Client: How does a nanobody grip a site made mostly of loops, where acidic and basic side chains mingle with leucines and aromatic rings? The target is a bacterial Smr domain-containing protein.

Target: MVKIINLEAGMPTVEQAQVRLLSEIRRARAERATAVKIIHGYGSSGVGGKLRTAMRSYLAQLRRGGKVGCYVAGEDWSVFHSEARELLSSCPELKRDRDLELGNPGITIALL

Starting nanobody: EVQLVESGGGLVQAGGSLRLSCVASGITISDDRMAWYRQPPGNERDWVATIYPGGTYYADSVKGRFTVSRDNAKNTLYLQMNSLEPEDTATYYCWDGDNWIWGQGTLVTVSS

Co-folded model of the target and the binder:
Amino acid sequence: MVKIINLEAGMPTVEQAQVRLLSEIRRARAERATAVKIIHGYGSSGVGGKLRTAMRSYLAQLRRGGKVGCYVAGEDWSVFHSEARELLSSCPELKRDRDLELGNPGITIALL
Amino acid sequence: EVQLVESGGGLVQAGGSLRLSCVASGITISDDRMAWYRQPPGNERDWVATIYPGGTYYADSVKGRFTVSRDNAKNTLYLQMNSLEPEDTATYYCWDGDNWIWGQGTLVTVSS
Repeated sequence: MVKIINLEAGMPTVEQAQVRLLSEIRRARAERATAVKIIHGYGSSGVGGKLRTAMRSYLAQLRRGGKVGCYVAGEDWSVFHSEARELLSSCPELKRDRDLELGNPGITIALL
Repeated sequence: EVQLVESGGGLVQAGGSLRLSCVASGITISDDRMAWYRQPPGNERDWVATIYPGGTYYADSVKGRFTVSRDNAKNTLYLQMNSLEPEDTATYYCWDGDNWIWGQGTLVTVSS
């Protein structure tokens, strides 16, 4: 099962989004999700750009703490990318993801 | 038969420009989510640019130099490549994310 986490909704601060991300990951694990698709947005300025950078940094932190497995930026979300192949092997449902091969910079996909 | 056929590749000197075409047959690409990828010699295929009905995205390495567009009357996707560098040498492929189909590729060689 893949859960979608929309961090962009409500125009949150970075700190609010971090709290929400961790809470949503815990909920997704409780619901036995295998992976999460995180929508943080992108942009040259504004909330989307700050969220993108901050959430990917926070995911690195969560991975080091064992809260998530591997993760891949939407730009690298392709069968030609080794980390994406690992995700697809671990969660075959993602093979039908609409953003696969499209380089969507507003998402990051993480294994739980 | 459904096909994507790329053309416009060739040999060009650094600083030069090329326009690639991806002509679709057997399908209509008017509102499709389409992407350009490239595979440098000896390397994995990498995302370059994407066009949606709502906008465009570019990899950081090509931003400001490449432009993706389409002509619905000709059922054709384009990649305008300006200020070419030797690092842009690759086989370029188009991808249709709504029909899940790759083109055959067109080779671009940028000489110094």

Consultant: Such a site asks a binder to cover nonpolar patches while accommodating nearby charges and exposed backbone. Every structure and outcome here is a computed prediction, with no measured affinity behind it. Numbering runs sequentially along each chain, without an antibody scheme.

In the starting model, the binder's Y37, W95 and W102 surround target E101, while its R33, W47 and T50 meet target L102. Each mutant is compared with the baseline, the best design up to that point.

Client: What does Y52L do in the binder's CDR2?

Consultant: Predicted binding is greatly reduced. The tyrosine only grazes target D99, L102 and N104, yet with leucine the model finds no convincing complex. Those faint contacts do not explain the loss. The ring may help shape CDR2 itself.

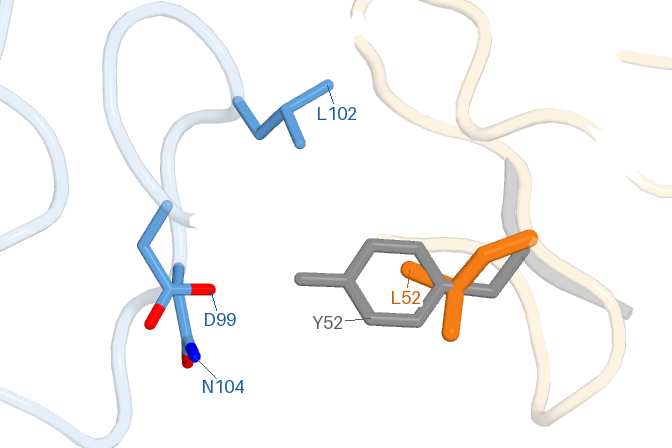
Y52L laid onto the baseline pose near target D99, L102 and N104, with the old side chain gray, the new one orange and target residues blue. The close-ups each come from a single predicted structure, whose polar contacts are dashed; the text follows the consensus of the predictions, so the two can differ.

Client: And Y57E, in the same loop?

Consultant: It comes out far behind in the prediction, with no reliable placement on the target. The tyrosine rests against target Y42, N104 and P105. Aromatic rings pair well with proline and with each other, so a smaller, charged glutamate probably suits that patch poorly.

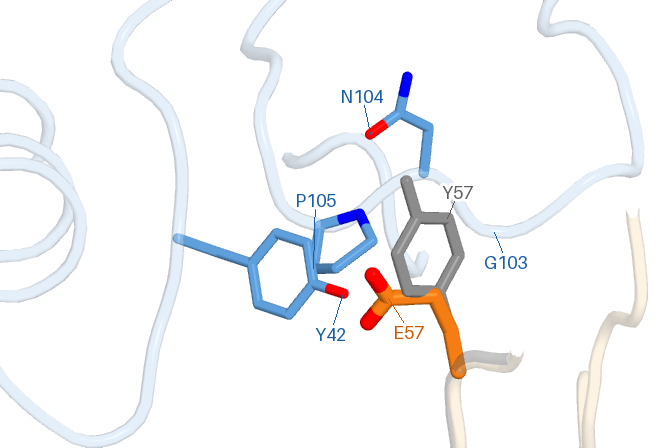
Y57E laid onto the baseline pose beside target Y42, G103, N104 and P105.

Client: What about Y52P together with Y57F?

Consultant: The pair is computed to be strongly unfavorable, and the binding arrangement becomes uncertain. Phenylalanine keeps a ring that could meet target Y42 and P105, while proline removes the other ring and constrains the CDR2 backbone. Either mutation could be responsible, so this cannot tell us whether the hydroxyl of binder Y57 matters.

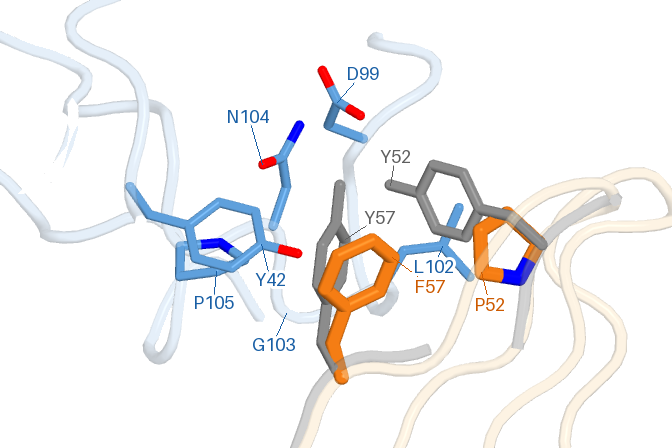
Y52P and Y57F laid onto the baseline pose, with target Y42, D99 and L102 through P105.

Client: How does D31N with Y52L fare?

Consultant: Predicted affinity decreases sharply, and no dependable pose emerges. Binder D31, in CDR1, has no consistent contact with the target. Y52L alone gives a similar result, so neutralizing this aspartate offers no evident rescue.

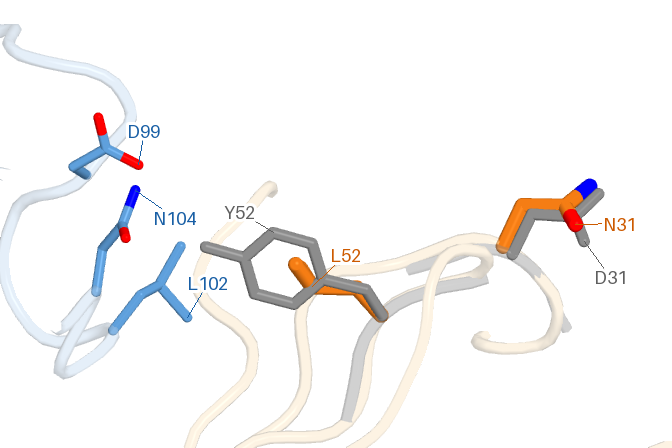
Y52L with D31N, laid onto the baseline pose near target D99, L102 and N104.

Client: What happens with R33P in CDR1?

Consultant: Predicted binding is improved, and this mutant becomes the baseline. The arginine lies against target R98 and L102 and hydrogen-bonds to the R98 backbone, but it also brings two positive charges close together. Proline gives up the R98 contacts and stays against L102, while binder W100 gains contact with target R96. Relief of repulsion plausibly outweighs the lost hydrogen bond, though a stiffer loop could also contribute.

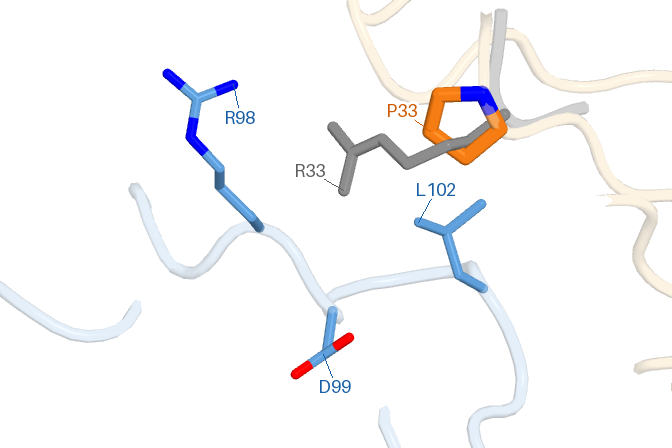
R33P beside target R98, D99 and L102.

Client: And G97K with W100F, both in CDR3?

Consultant: This mutant comes out ahead in the prediction, so both mutations join P33 in the baseline. The glycine scarcely reaches target L102. Lysine lies along target R98 and L102 and hydrogen-bonds to the backbone of target D97 and L100, a natural use of a long hydrocarbon stem with an amino tip. The phenylalanine, meanwhile, keeps none of the tryptophan's steady contacts with target K95, R96 and L100.

Elsewhere, binder Y37 gains contact with target F80, binder Y57 settles against target N104, and binder D60 forms a salt bridge with target R52. Binder W102 loses contact with target E101. This comparison alone cannot divide the credit between the mutations.

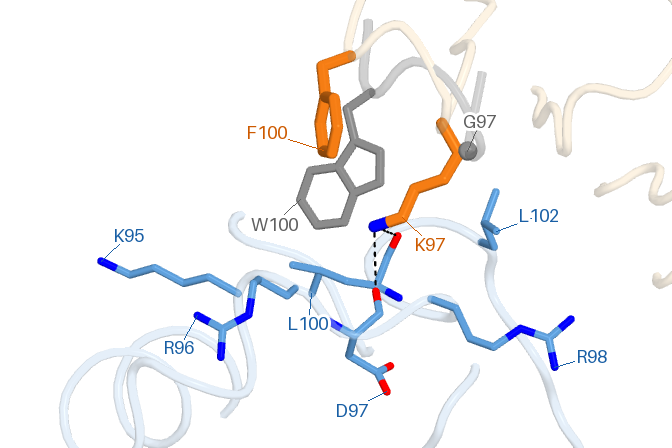
G97K and W100F with target K95, R96, D97, R98, L100 and L102.

Client: What does W95L do, at the base of CDR3?

Consultant: It is much less likely to bind, by the model. Tryptophan presses against target E101, which leucine hardly reaches. The pose shifts, separating binder Y37 from target F80 and binder K97 from target R98. The broad indole seems to act as a support for neighboring contacts.

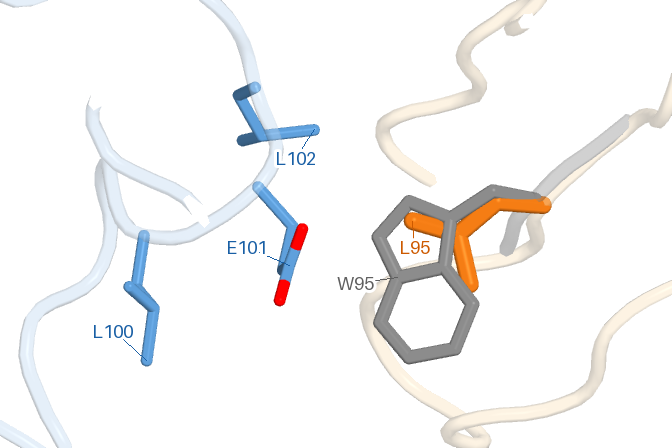
W95L next to target L100, E101 and L102.

Client: What about K97G?

Consultant: Predicted affinity decreases. Glycine loses the hydrogen bonds to the target's D97 and L100 backbone and only brushes L102. The Y37, Y57 and D60 contacts that the binder gained alongside lysine also disappear, although its Y37 regains a hydrogen bond to target E101 and its W102 returns to that residue. Because binder F100 stays in place, this isolates a predicted benefit from the lysine, which is retained.

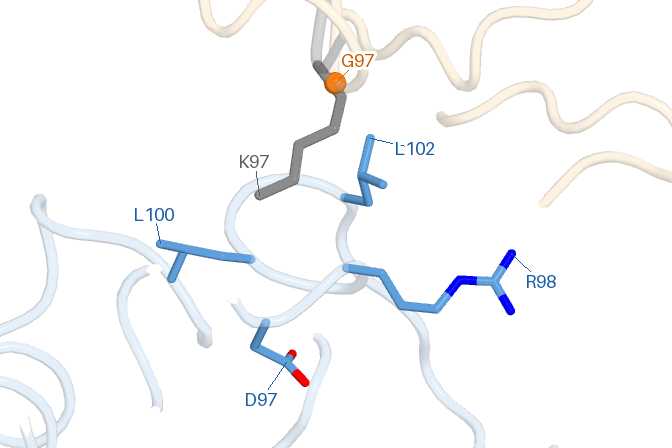
K97G near target D97, R98, L100 and L102.

Client: How does P33I with Y52K turn out?

Consultant: The combination is computed to be highly unfavorable, leaving no trustworthy pose. Isoleucine could in principle cover target L102 as proline does, though without restraining the loop. Binder Y52 has no steady target contact in this baseline, but replacing it alone has already proved costly in the model. Isoleucine's own effect therefore stays unknown.

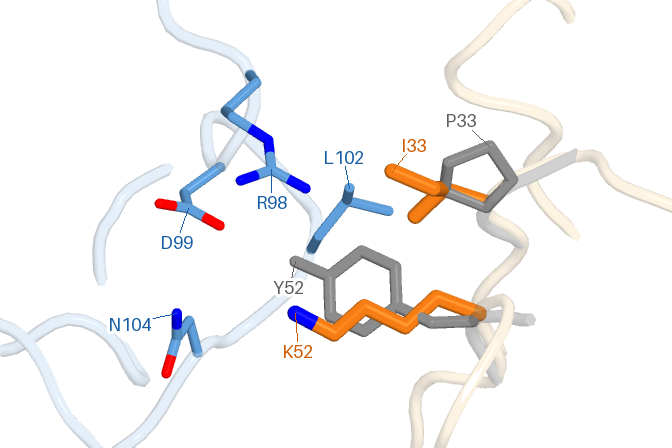
P33I and Y52K laid onto the baseline pose near target R98, D99, L102 and N104.

Client: And W95K?

Consultant: Predicted binding is severely reduced, and the model cannot place the binder with confidence. A lysine near target E101 might promise a salt bridge, but the tryptophan's contact there is one of packing. Taken with the leucine result, this suggests that the position needs a large, flat surface, which neither replacement supplies.

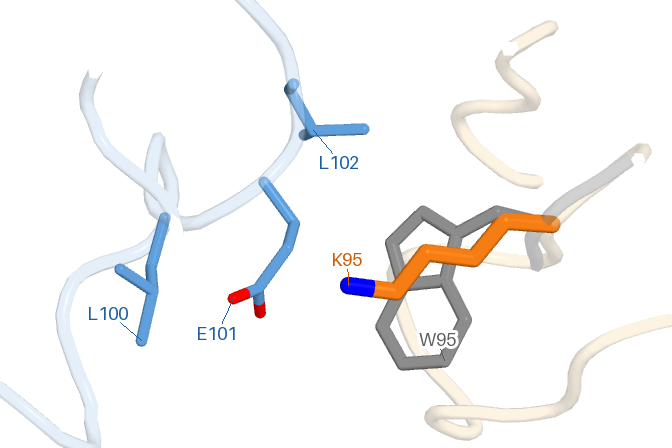
W95K laid onto the baseline pose beside target L100, E101 and L102.

Client: What comes of Y57N with K97R?

Consultant: That mutant falls well behind in the prediction. Asparagine hydrogen-bonds to target Y42 and still touches P105, but no longer packs against Y42 or N104. Arginine keeps L102 and bonds to the backbone of target R96 and D97, giving up the L100 bond and the R98 contact. Binder Y37 gains a hydrogen bond to target E101 and loses target F80. The new hydrogen bonds apparently do not repay the lost packing, though neither mutation can be singled out.

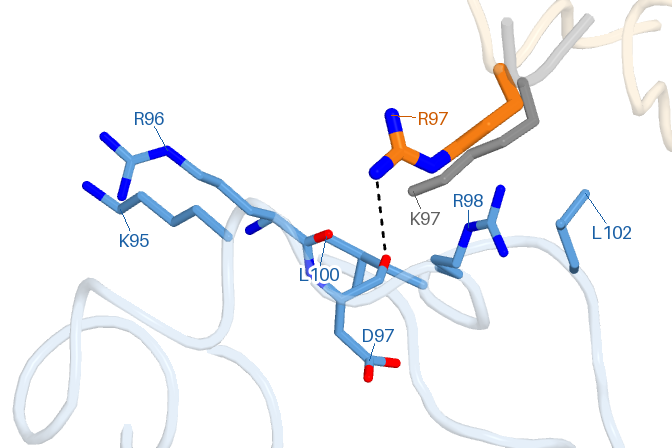
K97R from the Y57N and K97R mutant, with target K95 through R98, L100 and L102.

Client: What about M34L with Y58D?

Consultant: Predicted binding is essentially unchanged, and the baseline stays as it is. Binder M34 in CDR1 just skims target L102, and binder Y58 in CDR2 just skims target Y42. Neither replacement makes a lasting contact, which fits two peripheral positions that tolerate this pair of mutations.

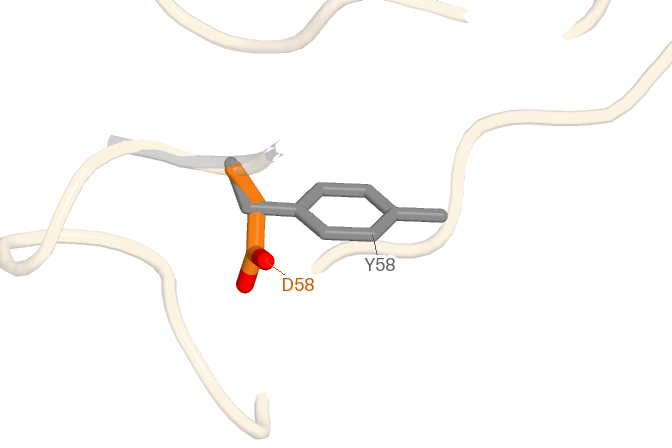
Y58D from the M34L and Y58D mutant, with no target residue near enough to draw.

Client: And Y52D with Y57G?

Consultant: Predicted affinity drops steeply. The binder adopts a different pose, in which the aspartate faintly touches target F80 and the glycine target R85. The tyrosine's contacts with target Y42, N104 and P105 are gone. Removing both rings may leave CDR2 unable to hold its original place, but their separate effects are hidden.

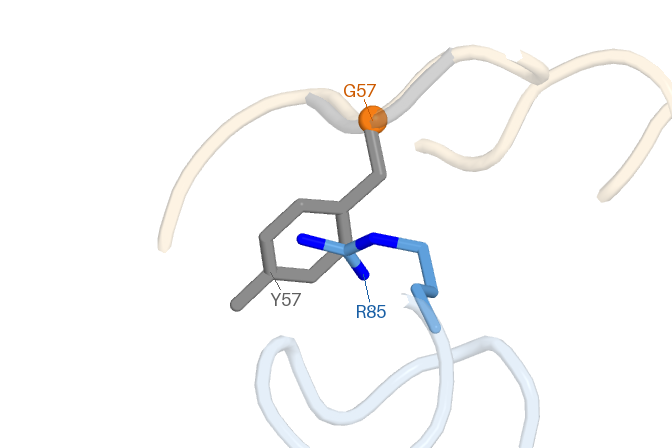
Y57G near target R85, with the old binder laid onto the new pose.

Client: How does T50V with W95L do?

Consultant: By the model, it is far less likely to bind, and no clear pose remains. Binder T50, in CDR2, touches target L102 and hydrogen-bonds to its backbone. Valine has a similar shape but lacks the hydroxyl. Since W95L is already very unfavorable in the prediction, the cost of losing that hydroxyl cannot be read here.

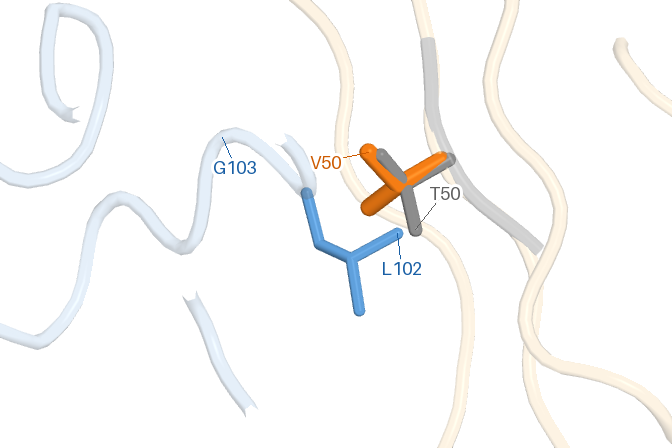
T50V from the T50V and W95L mutant, laid onto the baseline pose beside target L102 and G103.

Client: What does K97F do?

Consultant: It is computed to be very unfavorable, with no well-defined complex. Phenylalanine could offer target L102 a nonpolar surface, but its side chain cannot donate hydrogen bonds to the target's D97 and L100 backbone. Glycine cannot either and costs less, so the rigid ring may also crowd the loop.

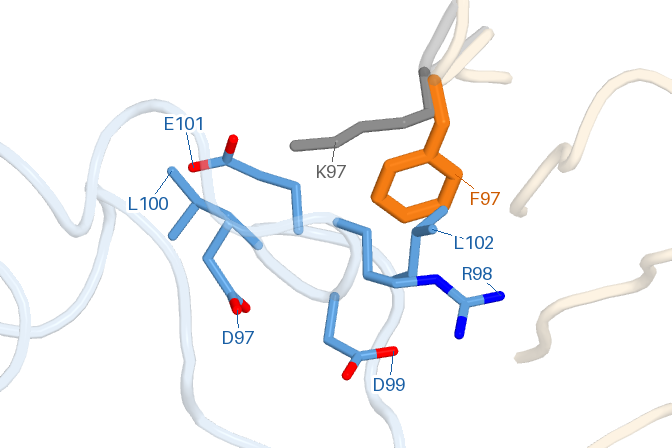
K97F laid onto the baseline pose alongside target D97 through L102.

Client: And Y52E?

Consultant: Predicted binding is greatly reduced, and the model settles on no credible pose. Binder Y52 has no stable target contact to lose, so the interface does not explain this. Glutamate might be repelled by target D99, but neutral leucine also fares badly, making a structural role for the tyrosine the broader inference.

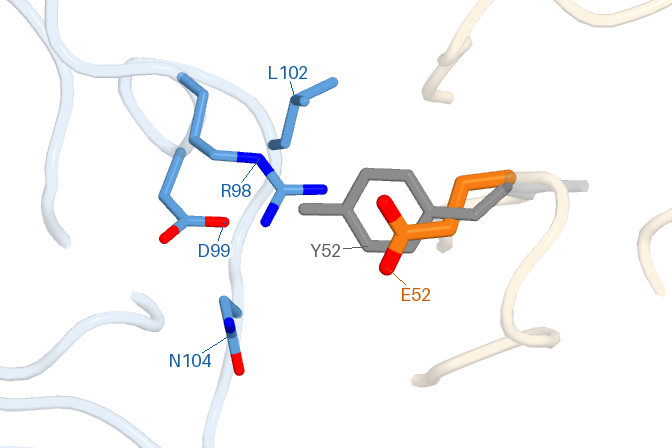
Y52E laid onto the baseline pose near target R98, D99, L102 and N104.

Client: Which design is best overall?

Consultant: The one carrying R33P, G97K and W100F. It comes out far ahead of the start in the prediction, although confidence in its interface is only moderate.

Final nanobody: EVQLVESGGGLVQAGGSLRLSCVASGITISDDPMAWYRQPPGNERDWVATIYPGGTYYADSVKGRFTVSRDNAKNTLYLQMNSLEPEDTATYYCWDKDNFIWGQGTLVTVSS

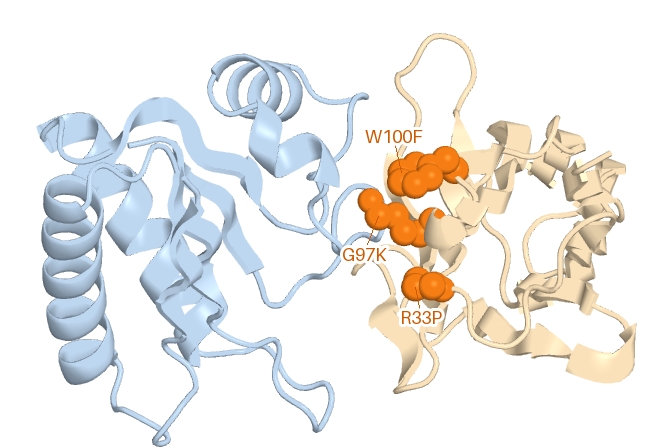
The whole final complex, with the target pale blue, the binder pale orange and side chains that differ from the start as orange spheres.

Client: So what does this target want from a binder?

Consultant: The predictions favor a close fit around the target loop from D97 to P105. On the binder, that means a compact, uncharged P33 against target L102, a slender K97 that reaches backbone oxygens, a broad W95 against target E101, and an aromatic Y57 over target Y42, N104 and P105. They also favor keeping binder Y52, despite its lack of steady contacts.

The binder's W47 and T50 hydrogen-bond to the target L102 backbone, its Y37, R45 and W102 gather around target F80, and its D60 pairs with target R52. None of these is varied alone, so their requirements are less certain.

The predictions argue against arginine at binder position 33 beside target R98, glycine or phenylalanine at binder 97, and trading the rings at binder 52, 57 or 95 for smaller or charged side chains.